Designing a minibinder against a DUF305 domain

The binder covered a largely helical surface on a DUF305 domain-containing protein from Actinomycetes. Methionines, alanines and a tryptophan gave this patch a greasy middle, with polar side chains and loops around it.

Target sequence: MAGCGTSSSTSEPPAPTSEAVQVSTTHNAADVMYLQMMIAHHGQGLELVQLAGTRAQQEEIKTLAAAVQATQDDEVTMMRSWLDTWSKPAAVDHDPAAHAEHGGLPATGPEQIAALRDATVTDFDRSFINLFVAHQHNAVEISQWEEERGKNPEVRDFARRVRESRADQIAQMLAYLNS

Starting binder, 64 residues: MRERRRRRVLRFMFKYLEKMGVDVEEVEEMIKEDGMPSFLRFLLYYFYYFMGEEVYKVLSYYLF

Predicted structure:
């Protein structure tokens, strides 16, 4: 396992042996909504880091993107298993929303992903870092709301660890941009 | 008149949350406890992810 690139420390979540037995049955609407929203958010993040894995020019960006992809794949699996334990869906089917110009929050939507996909070789790394940092800042915000409003102790602890690890990733990516 | 459209938007939102297995009474209580700016932003993010930007704009207009 290459996880050694993280040197440090802090982003190390425990965890999850996929033995879902660790999530307690106590939960509230914030816990459910947090997990549902974070699964969707991670799906967007996985699209971004997969693009970086093939398109980034700096090897440090490729290395971080691979580590993020592996971590977020594991997190999605765990979050889905927790929702399954409570018999809650991760999503429901709906017609695709009409397209629209993106002007608000959160930072990542289909147009931003398409723009990154279409970035030139010389623009890719900067465009990726700017979008991914904003994307991870949304995860920090969402996790703060769960820490404040959730009832389930395992989800709240996970949200705290996500907030901490994403803050570290933001700092690391910004260092690559300013190098 | 604007209040009636606002109630219709809220009813739509709550029916969607019920489909997602979310306890709507708890959401109503969180809205009351937090005031609109903080928890409302969480709700708007939620609907952005699942319904897209056009629904987000409609909810944002009628909830603020």
């Amino acid at each position: 396992m290459a996880g050694c690139g993280t040197s440090s420390s802090t982003s190390e979540p425990p965890a999850p042996t996929s033995e879902a037995v660790q999530v307690s049955t106590t939960h509230n609407a914030a816990d459910v909504m947090y997990l549902q929203m974070m699964i969707a958010h991670h799906g967007q993040g996985l699209e971004l880091v997969q693009l970086a894995g093939t398109r980034a020019q700096q090897e440090e960006i490729k290395t971080l993107a691979a580590a993020v992809q592996a971590t977020q794949d594991d997190e999605v699996t765990m979050m889905r298993s927790w929702l399954d334990t409570w018999s809650k869906p991760a999503a429901v089917d709906h017609d695709p929303a009409a397209h629209a110009e993106h002007g608000g929050l959160p930072a990542t939507g289909p147009e931003q992903i398409a723009a990154l996909r279409d970035a030139t070789v010389t623009d890719f790394d900067r465009s990726f870092i700017n979008l991914f940092v904003a994307h991870q800042h949304n995860a920090v915000e969402i996790s703060q709301w769960e820490e404040e409003r959730g009832k389930n102790p395992e989800v709240r602890d996970f949200a705290r660890r996500v907030r901490e690890s994403r803050a570290d990733q933001i700092a690391q990516m910004l260092a690559y941009l300013n190098s | 008149m604007r209040e009636r459209r606002r109630r219709r938007v809220l009813r739509f939102m709550f029916k969607y949350l019920e489909k997602m297995g979310v306890d709507v009474e708890e959401v109503e209580e969180m809205i009351k406890e937090d005031g609109m700016p903080s928890f409302l932003r969480f709700l708007l993010y939620y609907f952005y992810y699942f319904m897209g930007e056009e629904v987000y704009k409609v909810l944002s207009y009628y909830l603020f």

At the start, the binder's third helix lay across the target's M33, Q36, M37, A40 and W145 and reached its loop around L105 and P106. The binder's first two helices met the target near A29, K88 and V92. All structures and effects on binding described here were computed, not measured. A script chose the mutations, and each candidate was built from, and compared with, the best design so far.

1. R41K+Y45T probably improved binding. The binder's R41 had formed a salt bridge with the target's E141 and rested on W145, while Y45 had hydrogen-bonded to E141 and packed against L105, P106, I142 and W145. The new lysine made no steady contact, and the threonine only grazed the target's M37 and L105. Shedding bulk may have let the third helix settle more comfortably, though the contacts alone did not explain the gain. Both mutations were kept.

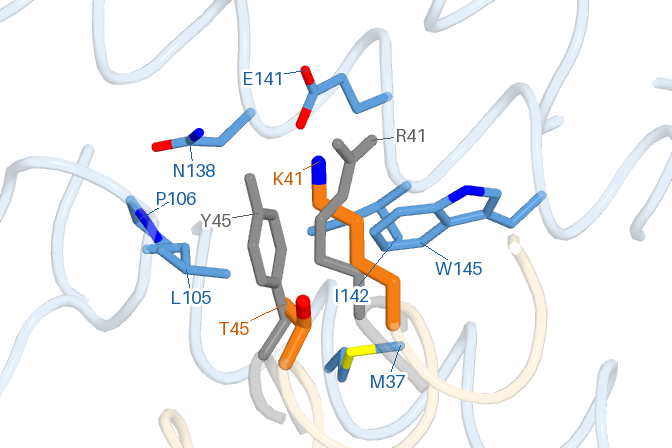
R41K+Y45T near the target's L105, E141, I142 and W145, with old side chains in gray, new ones in orange and target residues in blue. These views use one predicted model apiece and draw its polar contacts as dashes; the discussion ignores those that don't recur across predictions.

2. Y49Q gave a predicted gain in affinity. The binder's tyrosine had lain against the target's M37, A40 and H41. Glutamine held on to the first two and added a backbone-to-backbone hydrogen bond with the target's G104, so a slimmer side chain may have let the main chains approach. It was carried forward, and in this design the binder's K41 touched the target's W145, while T45 nestled against M37, L105, I142 and W145.

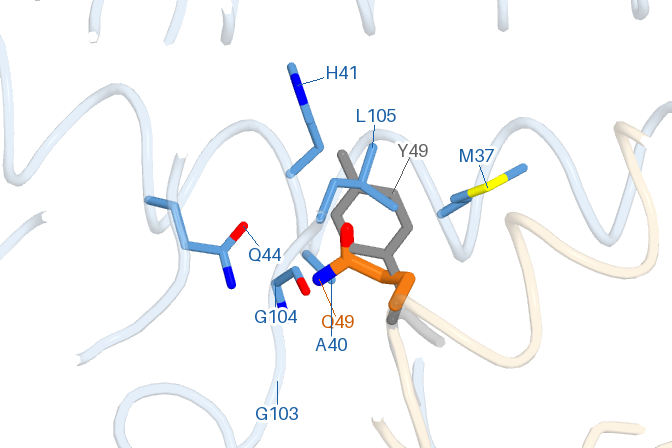
Y49Q beside the target's M37, A40, H41 and G104.

3. For Y16I+K19Y, the predicted change in binding was a decrease. The binder's Y16 had rested on the target's V92, a contact the shorter isoleucine did not hold. Position 19 only brushed the target's P89 loop with either residue. The lost packing was a plausible cause, but the two mutations were not separated.

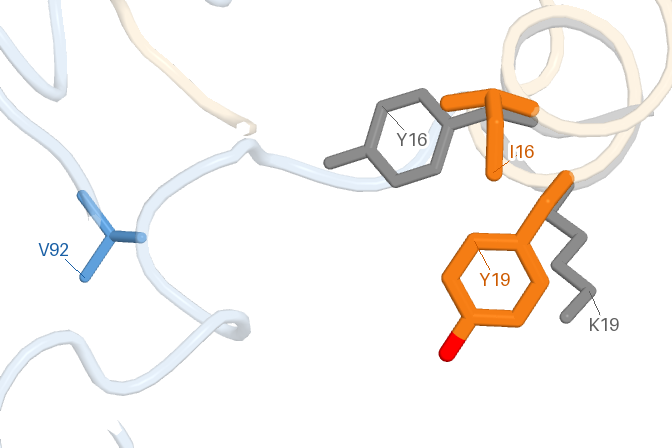
Y16I+K19Y with the target's V92.

4. L17W+M20N+G21Q probably impaired binding severely. The binder's new tryptophan packed against the target's M33, and the glutamine against P89. However, M20 had covered the target's Q36, A91 and V92, and asparagine kept only the A91 contact and a backbone hydrogen bond to Q36. The whole binder also shifted, perhaps because of the added bulk and the loss of a greasy anchor.

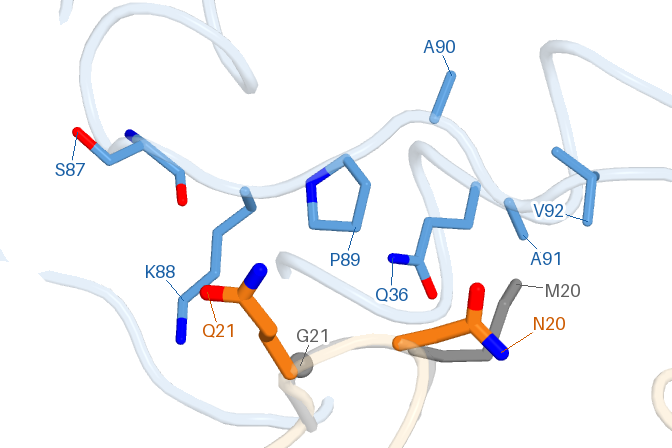
M20N+G21Q, two of the mutations, near the target's Q36, K88, P89, A91 and V92.

5. Y16R+T45I led to a large predicted loss of affinity. Arginine traded the binder's packing on the target's V92 for a hydrogen bond to H94. At binder position 45, isoleucine touched only L105 of the four target residues that had surrounded threonine, and Q49 lost its backbone bond to the target's G104. The site may have been too tight for isoleucine, although Y16R could share the blame.

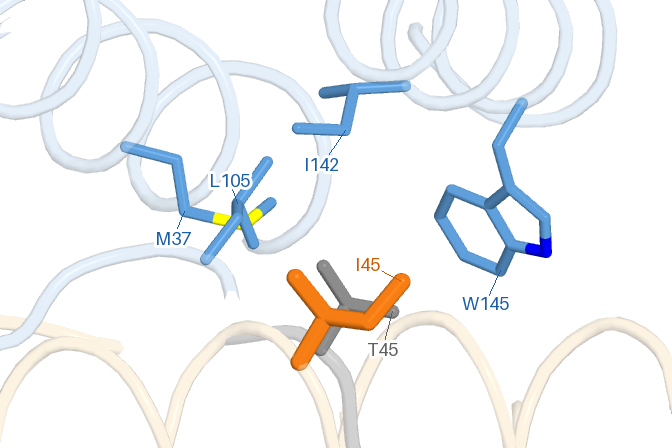
T45I among the target's M37, L105, I142 and W145.

6. With F42L+Y46F, computed binding went down. The binder's F42 had spanned the target's A30, M33, Y34, M37 and W145, whereas leucine reached only the last two. Phenylalanine at binder position 46 stayed on the target's M33 and M37 but lacked the hydroxyl that had bonded to Q36. Either could have mattered, though the larger loss of hydrophobic contact was at 42.

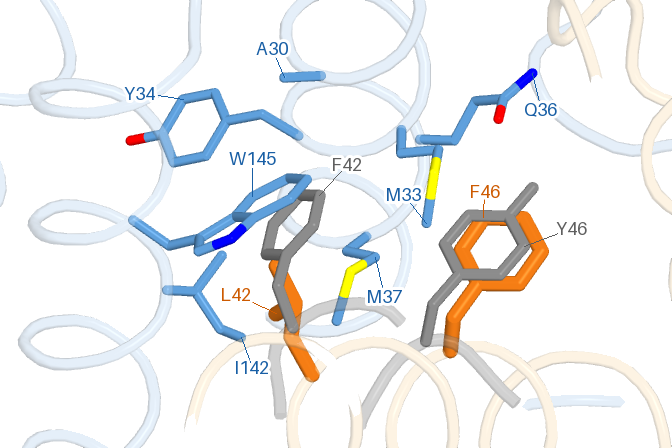
F42L+Y46F against the target's A30, M33, Y34, Q36, M37 and W145.

7. D23Y+E26D probably weakened binding. The binder's new tyrosine packed against the target's H27, N28 and K88 and hydrogen-bonded to H27 and K88. Aspartate preserved E26's bond to the backbone of the target's A29, but leaned on A29 instead of N28. These contacts offered no clear reason for the decline, and a richer set at the rim did not make a better design.

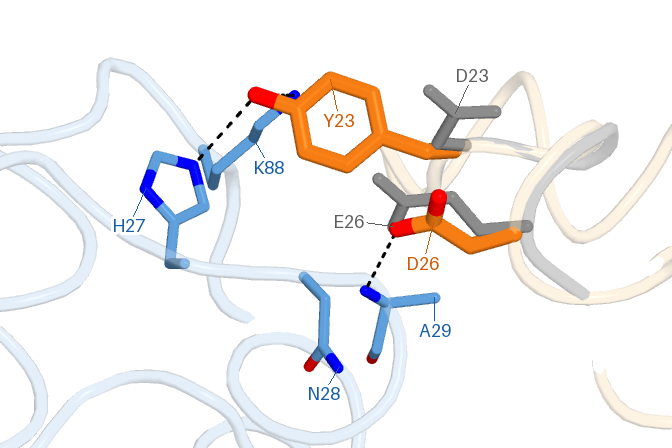
D23Y+E26D beside the target's H27, N28, A29 and K88.

8. E26N+F50I brought a predicted drop in affinity. Asparagine at binder position 26 also kept the bond to the target's A29 while leaving N28. The binder's F50 had covered the target's Q36, M37 and A40, but isoleucine held only Q36, and the binder moved on the surface. A side chain that branches near the backbone may have fitted poorly here.

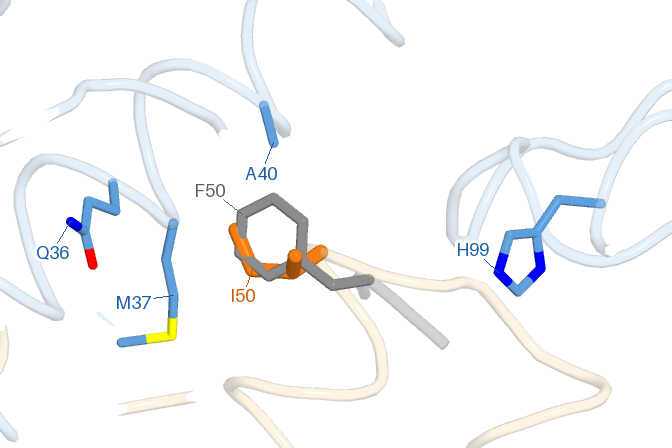
F50I near the target's Q36, M37, A40 and H99.

9. For F50M, modelled binding stayed about the same. Methionine, too, packed only against the target's Q36, while the binder's neighboring Q49 picked up the target's H41. The aromatic ring therefore seemed dispensable when a flexible, greasy chain took its place. The best design so far was unchanged.

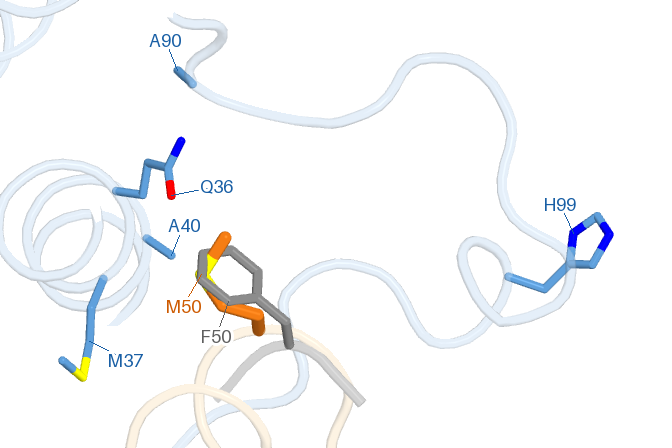
F50M near the target's Q36, M37 and A40.

10. K41R+Q49Y+F50N probably cost a great deal of binding. The binder's arginine rested on the target's W145 as lysine had. Tyrosine at 49 reached further, to the target's H41, Q44, N138 and I142, but gave up the backbone bond with G104. Asparagine at 50 hardly met the surface that phenylalanine had covered. Undoing the helpful Y49Q and putting a small polar group at 50 may both have hurt.

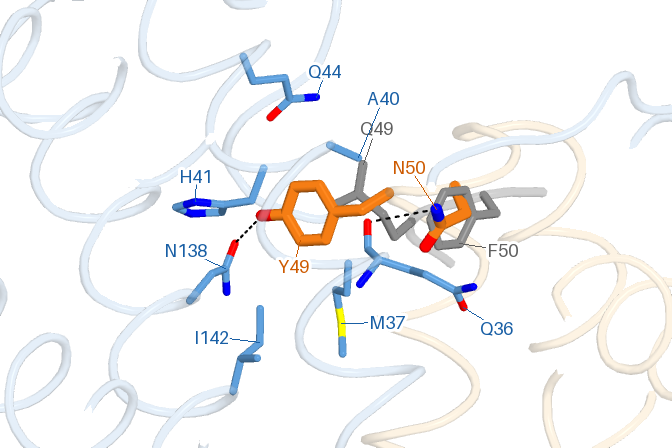
Q49Y+F50N, two of the mutations, facing the target's Q36, M37, A40, H41, Q44, N138 and I142.

11. V27P+Y48K produced a steep predicted loss of affinity. The binder's Y48 had lain along the target's G104, L105 and P106, and lysine kept only L105. The binder's V27 had made little contact, but proline lacks the backbone NH that a helix relies on. It may have distorted the second helix, since the neighboring E26 lost its hold on the target's N28 and A29.

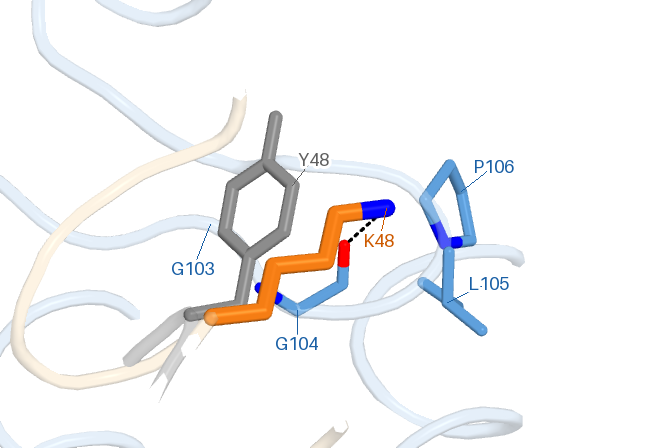
Y48K along the target's G104, L105 and P106.

12. The computed effect of K41R+F50I was weaker binding. Arginine lost the contact that the binder's K41 had made with the target's W145, and isoleucine only skimmed Q36, A40 and H99. This second decline involving F50I added to the suspicion that isoleucine suited the site poorly, though again it was not changed alone.

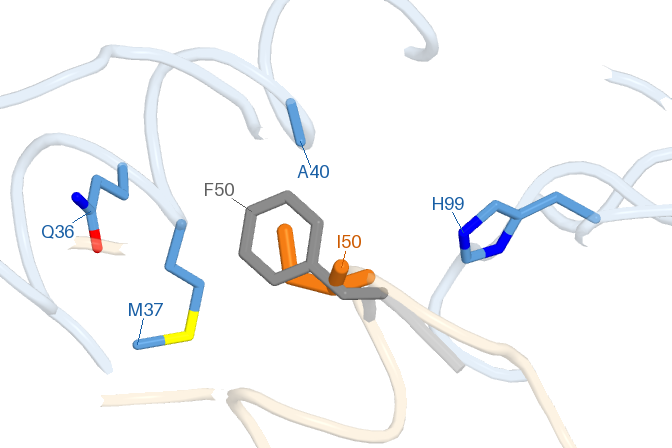
F50I with the target's Q36, M37, A40 and H99.

13. F14Y+M36G+F50M probably strengthened binding. Binder positions 14 and 36 had no steady target contact before or after. M50 again lay on the target's Q36, and the binder's Q49 again gained the target's H41. Since F50M alone had been neutral, the benefit presumably involved one or both of the other mutations, perhaps through the binder's own fold, with glycine easing the loop before the third helix. All three were carried forward.

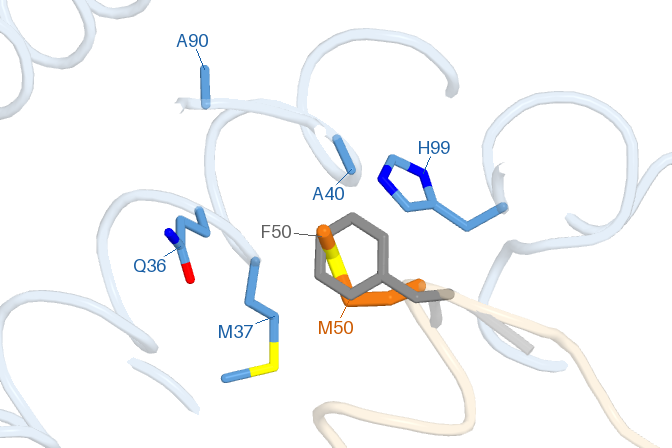
F50M, one of the mutations, beside the target's Q36, M37 and A40.

14. Y48I resulted in a predicted loss of affinity. The binder's isoleucine touched the target's L105 and formed a backbone hydrogen bond with G104, but lost tyrosine's packing on G104 and P106. As a lone mutation, it suggested that a broad, flat ring suited this loop better than a compact hydrophobic group. Flat rings often stack well on glycine and proline.

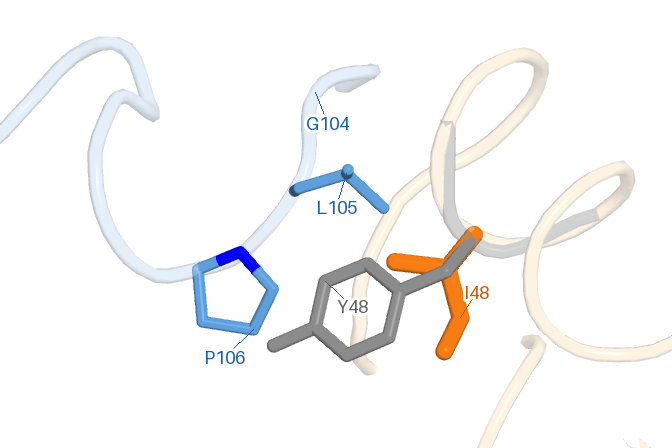
Y48I against the target's G104, L105 and P106.

15. For Y46I+M50Q, predicted binding fell sharply. Isoleucine at binder position 46 still met the target's M33 and M37, but without the hydrogen bond to Q36. Glutamine at 50 made only glancing contacts where methionine had packed on that same target residue. Losing a ring and a greasy side chain together may have loosened the middle of the interface.

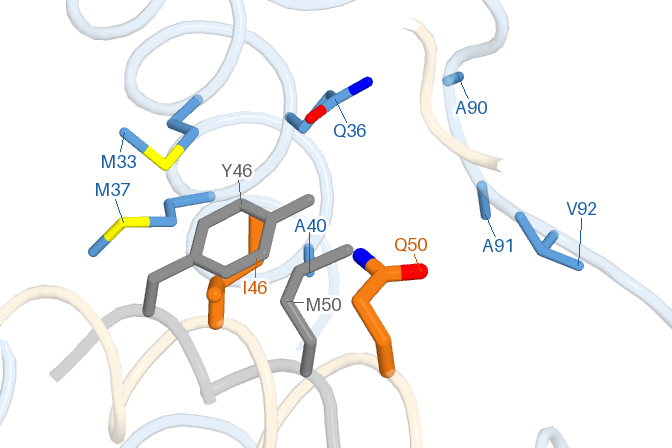
Y46I+M50Q near the target's M33, Q36, M37 and A40.

16. K19E+Y46F probably made little difference to binding. Binder position 19 remained at the fringe of the target's P89 and V92 despite its reversed charge. Phenylalanine at 46 kept the packing on the target's M33 and M37 and dropped the bond to Q36. Unless the mutations offset each other, the hydroxyl mattered little, which pointed to F42L as the likelier problem in candidate 6. Neither mutation was kept.

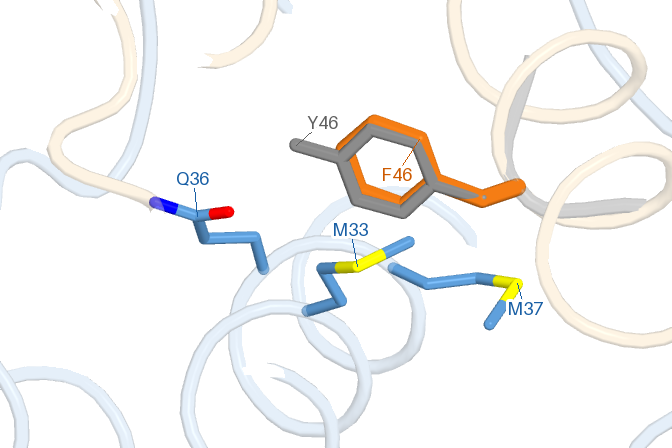
Y46F beside the target's M33, Q36 and M37.

17. Y16F+E26Y+M50N gave a large predicted drop in affinity. The binder's F16 still rested on the target's V92. Tyrosine at 26 touched the target's N28 and A29 but lost the hydrogen bond to the A29 backbone, and asparagine at 50 came away from Q36. Those two losses were plausible causes, though none of the mutations was isolated.

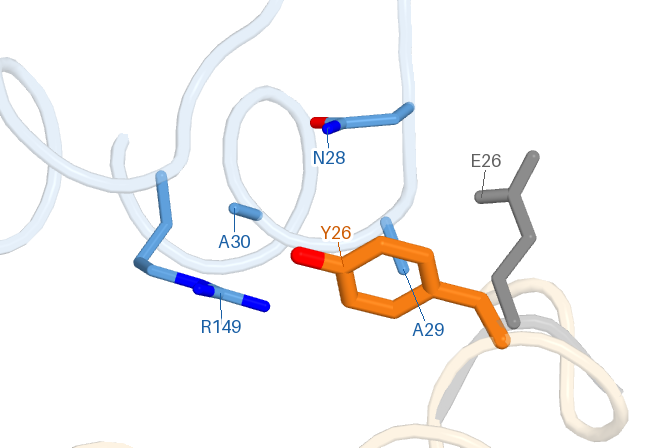
E26Y near the target's N28, A29, A30 and R149.

18. With G52N, the modelled change in binding was a large decrease. The binder's G52, in the loop after the third helix, had only brushed the target's H102 and G103, and asparagine made no steady contact. Elsewhere, the binder's F42 lost the target's A30, and Q49 lost L105. So little direct contact hardly explained the drop; the turn may have needed glycine's small size or backbone freedom.

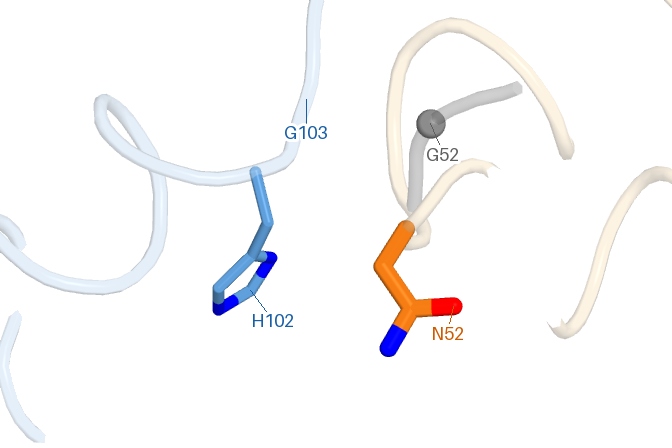
G52N near the target's H102 and G103.

The best design overall was candidate 13, carrying F14Y+M36G+R41K+Y45T+Y49Q+F50M. Its predicted binding was far better than that of the starting design, and its interface was modelled with confidence.

Final binder: MRERRRRRVLRFMYKYLEKMGVDVEEVEEMIKEDGGPSFLKFLLTYFYQMMGEEVYKVLSYYLF

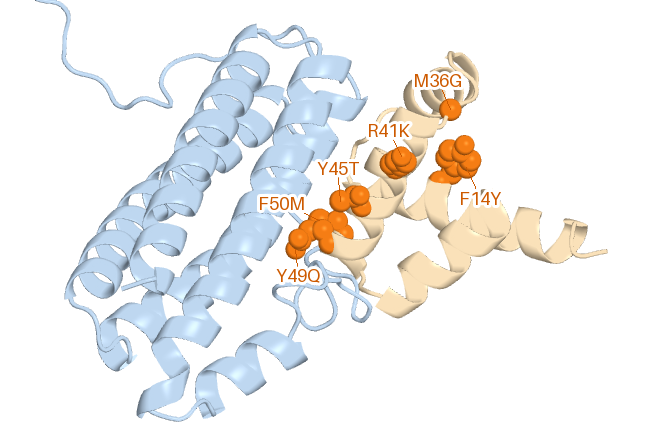
The final complex, with the target in pale blue, the binder in pale orange and the side chains that differ from the start as orange spheres.

For this target, the predictions favored a third helix that mixed aromatic rings with smaller side chains. Rings suited binder positions 42 and 46, over the target's M33 and M37, and position 48, along its G104 to P106 loop. Between them, the favored design had a small threonine at 45, facing the target's L105, I142 and W145, with lysine nearby at 41. Glutamine was preferred to tyrosine at 49, where it hydrogen-bonded to the target's Q44 and, through its backbone, to G104. Position 50 accepted phenylalanine or methionine against the target's Q36.

Around that core, the predictions supported keeping the binder's Y16 and M20 on the target's V92, and E26 on the A29 backbone, though these were only changed alongside other residues. They also favored glycine at binder position 52, and the Y14 and G36 pair away from the interface. They argued against losing the rings at 42, 46 or 48, placing isoleucine or a polar amide at 50, putting proline in the second helix, and adding bulk simply to collect more contacts.